Mutating a nanobody against an adenylate kinase homolog

The target is adenylate kinase isoenzyme 6 homolog from Eimeriidae: MQRRPNILVTGTPGVGKTTFCQQLAEDLDLEHINVGKLISDESLFQEWDDELKCSIFDEDKVADRLNELLSSGGKLVDFHSCDFMEPSWFALVFVLRAETHIIYDRLAARHYSESKIQENVQSEIFQVLLDEATETFGEEKVTQLQSNVMDDLTTNIAVATQKYQAALGVACGQ

The starting nanobody, numbered sequentially along its chain: QVQLVETGGGLVQPGGSLRLSCTASGFTRRRSVRTWYRQAPGKQRELVAVITSKLGITNYTDSVRGRFTISRDNTKNMVYLQMNSLKPEDTAVYYCNVYGSGSWGQGTQVTVSS

Structure prediction before any mutation:
Amino acid sequence: MQRRPNILVTGTPGVGKTTFCQQLAEDLDLEHINVGKLISDESLFQEWDDELKCSIFDEDKVADRLNELLSSGGKLVDFHSCDFMEPSWFALVFVLRAETHIIYDRLAARHYSESKIQENVQSEIFQVLLDEATETFGEEKVTQLQSNVMDDLTTNIAVATQKYQAALGVACGQ
Amino acid sequence: QVQLVETGGGLVQPGGSLRLSCTASGFTRRRSVRTWYRQAPGKQRELVAVITSKLGITNYTDSVRGRFTISRDNTKNMVYLQMNSLKPEDTAVYYCNVYGSGSWGQGTQVTVSS
């Protein structure tokens, strides 16, 4: 069985997941799966409320679809929720973090409402995604990455590349 | 859809206690991070307490730490907020929420006054 490792990248909206994932997927020749886009493209919403479907995804449908997509390996999954995911899907999990004023500014530039920005800033202060990732996947799979400035991107790619190569060696050693 | 019902609010004197309850329905097969928020008149809604999905790790905003306790009963799909040593500044409408759901209930009013 020669399946390349899968990677999860998670974090509060505004930490810079998309930029990191785009660069890392290109560098490592991984297929980037943006789960937010997947949910929209495949209508993975709860079926009892069509008027709320854009804001309420169906965890079972998403989990079933991810289980199918991840079976072949070599995927980089990008999402802001991970408590419904299976630990066995990923060899590596990266949780991107950012200072609250940086999250505020990035979400403001995306024209988020003040209410939505505050929800995400408070979520980051409470470490919601870090705690859920650690609980779901275990400390050994989770790497915290600071994503505040452009130099962080270079550093983070280097760290992720090193960890991926180590994981690839284990997967290929069968 | 996720349906959220908060109960247990009321009028209480400073130093008193209340226990809020939250029923959520419309979940699929997994537990999610559960939260309590509050909103005082003329203020933005603020996150008050969080409890994680599996191990039940809790976190609180500083103004309530040591006075409020979030807990959950997964067999009944209930989340609670025990509020002790209540102060007038705790007066607000309290909302429970499933993290990431975007759905809100009507909330329950807590009023702390003599």
């Amino acid at each position: 069985m020669q399946r390349r490792p899968n990677i999860l990248v998670t974090g509060t909206p505004g930490v810079g997941k998309t930029t990191f994932c785009q660069q890392l997927a290109e560098d490592l020749d991984l297929e980037h799966i943006n789960v937010g886009k997947l949910i929209s493209d495949e209508s993975l919403f709860q079926e009892w409320d069509d008027e709320l479907k854009c804001s309420i995804f169906d965890e079972d449908k998403v989990a079933d679809r991810l289980n199918e997509l991840l079976s072949s390996g070599g995927k980089l999954v990008d999402f802001h929720s991970c408590d419904f995911m299976e630990p066995s899907w990923f060899a590596l999990v990266f949780v991107l973090r950012a200072e609250t004023h940086i999250i505020y500014d990035r979400l403001a530039a995306r024209h988020y409402s003040e209410s939505k920005i505050q929800e995400n800033v408070q979520s980051e202060i409470f470490q919601v995604l870090l705690d859920e990732a650690t609980e779901t996947f275990g400390e050994e799979k989770v790497t915290q990455l600071q994503s505040n400035v452009m130099d962080d991107l270079t550093t983070n790619i280097a760290v992720a590349t090193q960890k991926y190569q180590a994981a690839l060696g284990v997967a290929c050693g069968q | 859809q996720v349906q959220l019902v908060e109960t247990g609010g009321g009028l209480v004197q400073p130093g008193g206690s209340l226990r809020l309850s939250c029923t959520a329905s419309g979940f699929t097969r997994r537990r999610s991070v559960r939260t309590w928020y509050r909103q005082a008149p003329g203020k933005q809604r603020e996150l008050v307490a969080v409890i994680t999905s599996k191990l039940g790790i809790t976190n609180y905003t500083d103004s309530v730490r040591g006075r409020f306790t979030i807990s959950r009963d997964n067999t009944k799909n209930m989340v609670y907020l025990q509020m002790n040593s209540l102060k007038p500044e705790d007066t607000a409408v309290y909302y429970c929420n499933v993290y990431g759901s975007g759905s809100w209930g009507q909330g329950t009013q807590v009023t702390v006054s003599s």

Every structure and binding outcome here is a computed prediction, not a measurement.

Step 1 alters the binder by G56S in CDR2 and Y99W in CDR3, and its predicted grip on the target loosens. Binder G56 only grazes target E135, whereas Y99 hydrogen-bonds to target S123 and packs against V128 and L129. The variant cannot be placed reliably on the target. Tryptophan may be too bulky, but the two mutations cannot be judged separately.

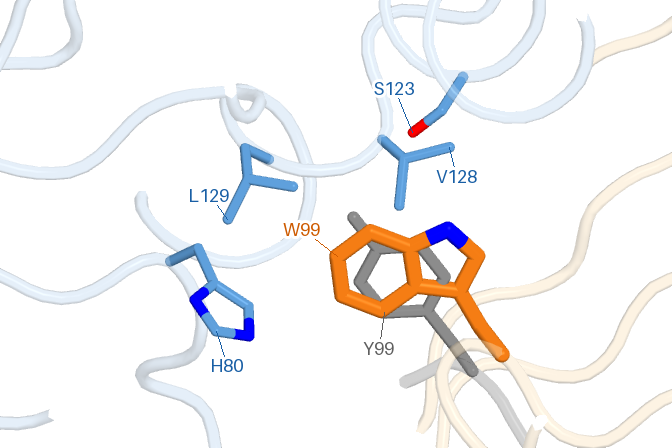
Y99W near target H80, S123, V128 and L129, with the old side chain gray, the new one orange and target residues blue. Only one of the repeated predictions is pictured each time, with dashes for its possible hydrogen bonds; some don't hold up in repeat predictions, and the text doesn't count them.

Step 2 sets Y99L against the parent sequence, still the starting design, and predicted binding favors the parent. No dependable pose emerges. Leucine is hydrophobic enough for target V128 and L129, but lacks a ring and a polar group to offer S123, and either loss could matter.

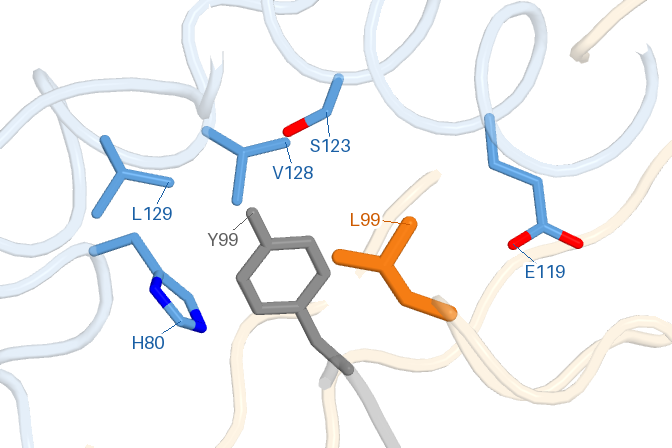
Y99L with target H80, E119, S123, V128 and L129.

In step 3, the binder bearing Y99I is predicted to stick less well than the parent. Its placement is again uncertain. Isoleucine branches close to the backbone and presumably imitates a flat, polar-tipped ring no better than leucine does.

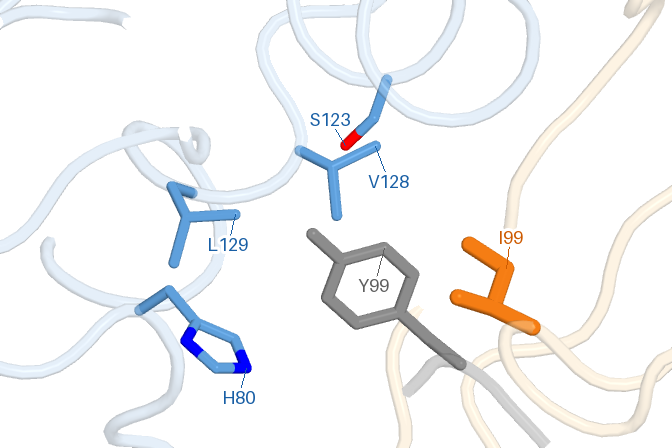
Y99I with target H80, S123, V128 and L129.

After Y99V and S101M in step 4, both in CDR3, the binder is expected to hold on more loosely than the parent. Binder S101 only brushes target I56, and no settled pose shows whether methionine adds anything. Valine repeats the loss of the ring, though its share of the result is not isolated.

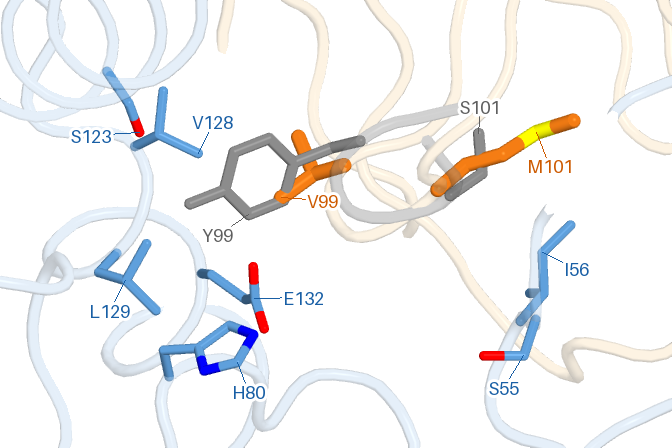
Y99V and S101M with target S55, I56, H80, S123, V128, L129 and E132.

Step 5 introduces N59D in CDR2, which weakens the modelled grip. Binder N59 rests against target F126, and the variant has no trustworthy pose. Aspartate keeps the size but adds a negative charge, probably unwelcome near target D131.

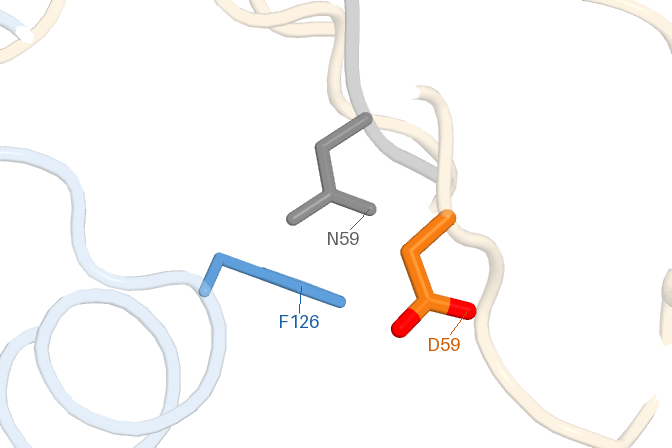
N59D with target F126.

Step 6 compares V33W in CDR1 with the parent, and the predicted advantage goes to the parent. Binder V33 packs against target V128 and E132 while its backbone hydrogen-bonds to D83. The variant's position is unresolved, possibly because a space suited to valine cannot take a double ring.

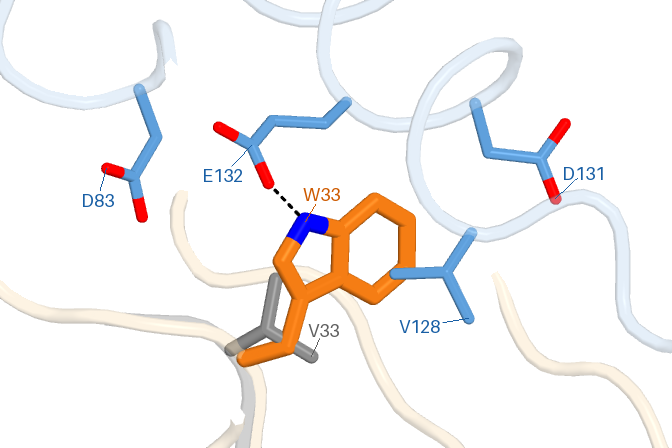
V33W with target D83, V128, D131 and E132.

With T28S in CDR1 and T52K in CDR2, the step 7 binder is predicted to stick worse than the parent. Binder T28 hardly meets target E59, but T52 packs against D131 and hydrogen-bonds to E135. Lysine suits those acids in charge, yet no convincing complex results. Its length may be the problem, although T28S could contribute.

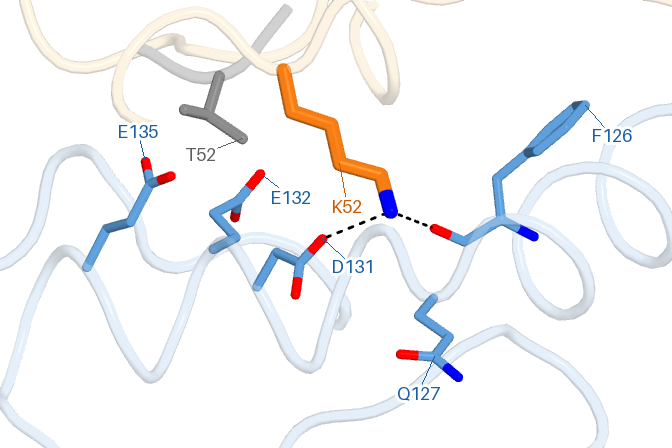
T52K with target F126, Q127, D131, E132 and E135.

After T52N alone in step 8, the computed hold is looser than the parent's. The pose is unreliable even though asparagine can hydrogen-bond. This suggests that target D131 and E135 suit threonine's compact shape and the placement of its hydroxyl.

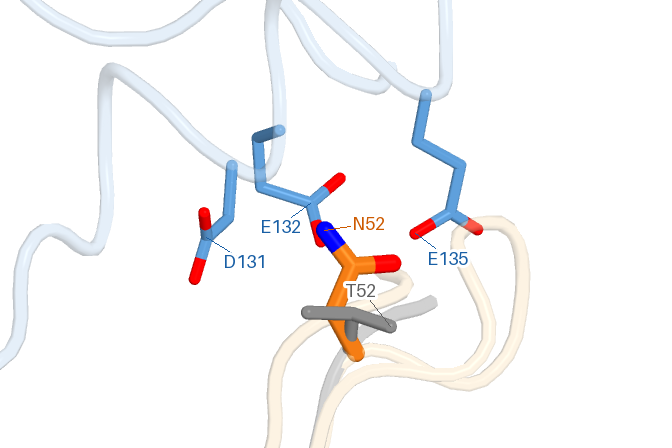
T52N, laid onto the earlier design's pose, with target D131, E132 and E135.

Step 9 combines T52N with L55K in CDR2, and the predicted grip slackens. Binder L55 packs against target E135 and bonds to it through the backbone. The variant finds no clear pose. Since T52N is unfavorable alone, this says little about lysine.

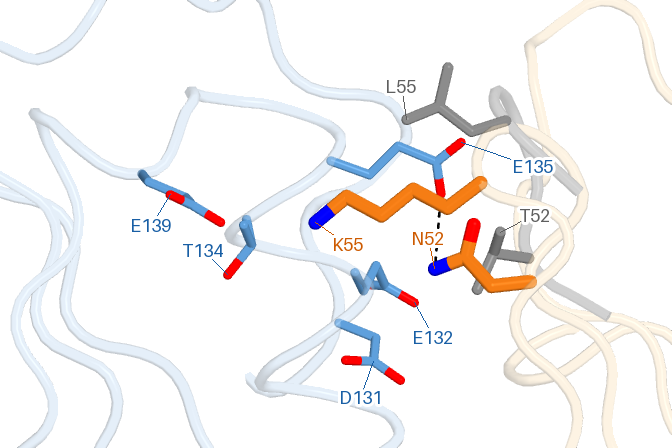
T52N and L55K with target D131, E132, T134, E135 and E139.

Step 10 weighs S32N in CDR1 against the parent, and the parent leads in predicted binding. Binder S32 makes only glancing contact with target E59 and D83. The variant is not confidently docked, so the larger amide may crowd the loop instead of adding a bond.

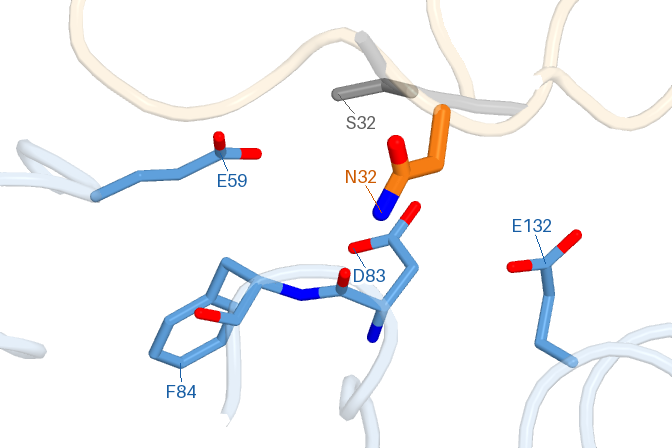
S32N, laid onto the earlier design's pose, with target E59, D83, F84 and E132.

In step 11, the binder carrying N59L is expected to stick less well than the parent. Leucine looks a natural partner for target F126, which N59 touches, but the pose becomes doubtful. Hydrophobicity alone appears insufficient here.

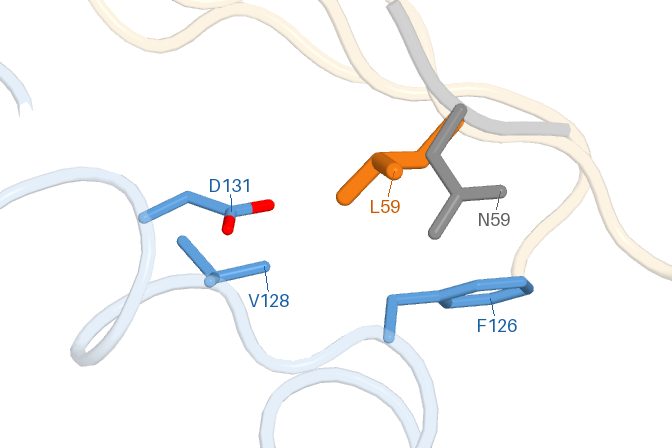
N59L with target F126, V128 and D131.

After R30I in CDR1 and T52N in step 12, the modelled hold is weaker than the parent's. Binder R30 has no consistent target contact, and the variant cannot be positioned with confidence. Losing the threonine beside target D131 and E135 could account for this, leaving the effect of R30I unknown.

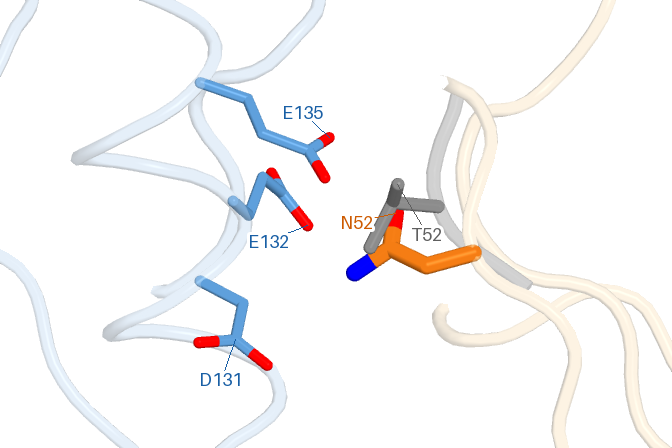
T52N with target D131, E132 and E135.

Step 13 alters the binder by S32G, and its predicted grip tightens greatly. Where serine only skims target E59 and D83, glycine forms a backbone hydrogen bond to D83. Removing the side chain probably lets CDR1 bend or approach more closely, consistent with the poorer result for asparagine. This variant becomes the parent sequence.

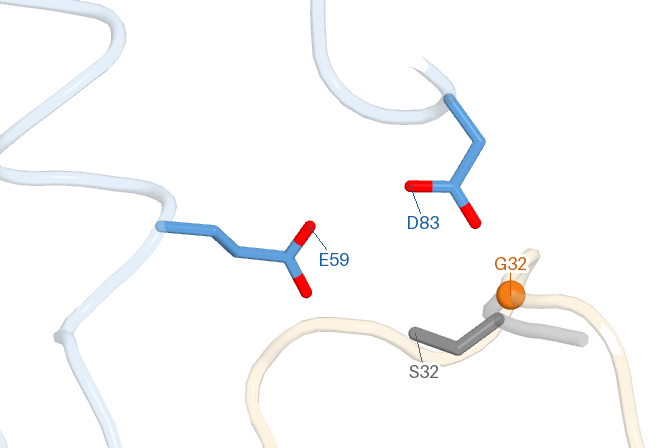
S32G with target E59 and D83.

Step 14 sets G26K in CDR1 and Y99H against the new parent, and predicted binding is about tied. Binder G26 has a backbone hydrogen bond to target Q46, which lysine loses without replacement. Y99 now packs against target S123, V128 and L129, while histidine hydrogen-bonds to S123 and packs only against V128. Binder R29 gains a salt bridge to target D60, and R30 takes over its packing against E59. A modest polar ring may be acceptable at position 99, though the paired mutation and different parent limit the comparison. Neither mutation is kept.

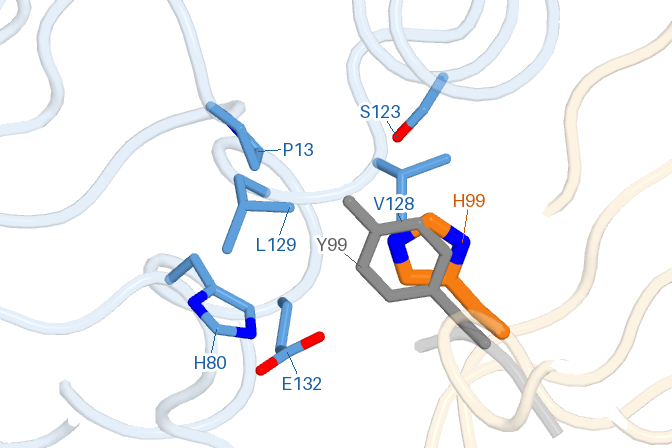
Y99H with target P13, H80, S123, V128, L129 and E132.

In step 15, the binder bearing N59R is predicted to stick better than the parent. Arginine retains the packing against target F126, extends it to Q127, hydrogen-bonds to the F126 backbone and forms a salt bridge with D131. Its long stem and charged tip seem to serve the aromatic and acidic neighbors together, which neither aspartate nor leucine can do. N59R joins S32G in the parent sequence.

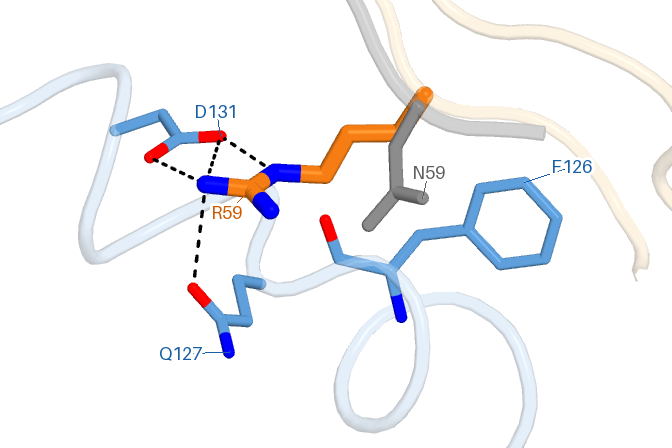
N59R with target F126, Q127 and D131.

After L55R in step 16, the binder is expected to hold on about as tightly as the parent. Both residues pack against target E135 and bond to it through the backbone, and no salt bridge appears. The side chain's identity seems secondary here, and L55 stays.

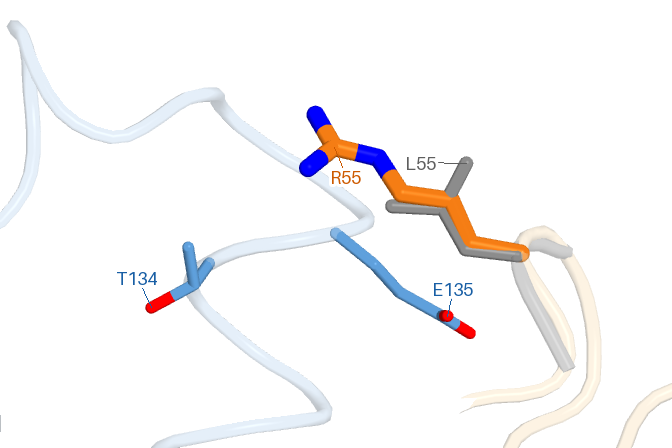
L55R with target T134 and E135.

Step 17 introduces R59S, and the predicted grip loosens sharply. The variant has no credible pose. Serine is uncharged and probably too short to reproduce arginine's contacts with target F126, Q127 and D131, so R59 stays.

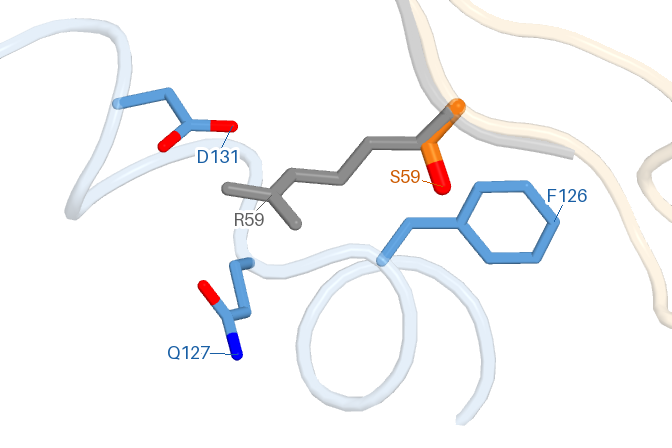
R59S, laid onto the earlier design's pose, with target F126, Q127 and D131.

Step 18 compares R31Y in CDR1 plus S53Y in CDR2 with the parent, and predicted binding favors the variant. Binder position 31 trades a salt bridge with target E59 for a backbone hydrogen bond to D83. Position 53 loses its side-chain hydrogen bond to target E135 but keeps the backbone one. Binder R30 gains packing against target E59 and D83 and a hydrogen bond to S81, while binder V2 leaves target I56. The benefit may come from CDR1 resettling, but neither mutation can be credited alone. Both are kept.

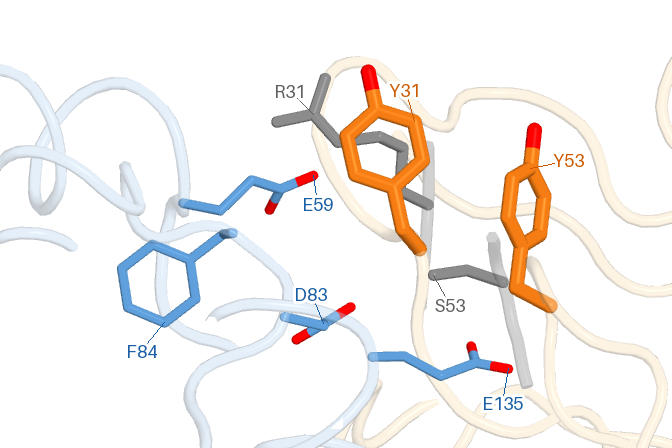
R31Y and S53Y with target E59, D83, F84 and E135.

The best design carries R31Y, S32G, S53Y and N59R, has a confidently modelled interface and is predicted to bind far better than the start: QVQLVETGGGLVQPGGSLRLSCTASGFTRRYGVRTWYRQAPGKQRELVAVITYKLGITRYTDSVRGRFTISRDNTKNMVYLQMNSLKPEDTAVYYCNVYGSGSWGQGTQVTVSS

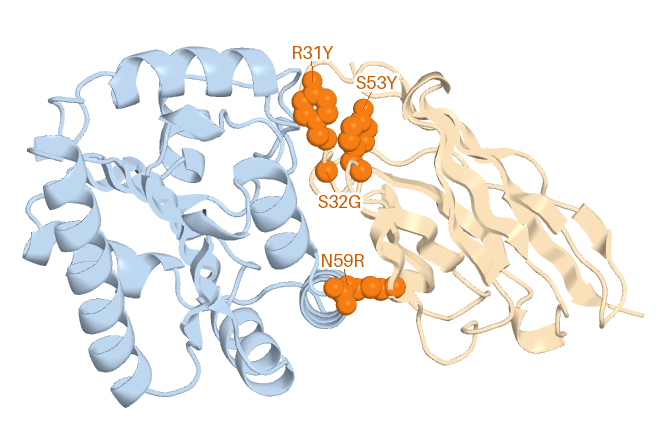
The final complex, with the target pale blue, the binder pale orange and side chains that differ from the start as orange spheres.

The predictions favor a binder that meets this acidic surface with well-placed backbone and selected arginines. In CDR1, glycine is preferred at 32, and the backbones of 31 and 32 bond to target D83. Binder R29 pairs with target D60 and E86, and R30 with D83. In CDR2, compact T52 and the backbone of 53 to 55 hold target E135, while position 59 favors arginine, spanning target F126 to D131.

The hydrophobic contacts pair binder L47 and V50 with target F126, small V33 with V128, and Y99 with S123, V128 and L129. Position 99 appears to want tyrosine, or possibly histidine. The predictions discourage aliphatic residues at 99, tryptophan at 33, asparagine at 32 or 52, and aspartate, leucine or serine at 59. Extra positive charge brings no predicted gain at 55, and seems most useful where it reaches an acidic partner.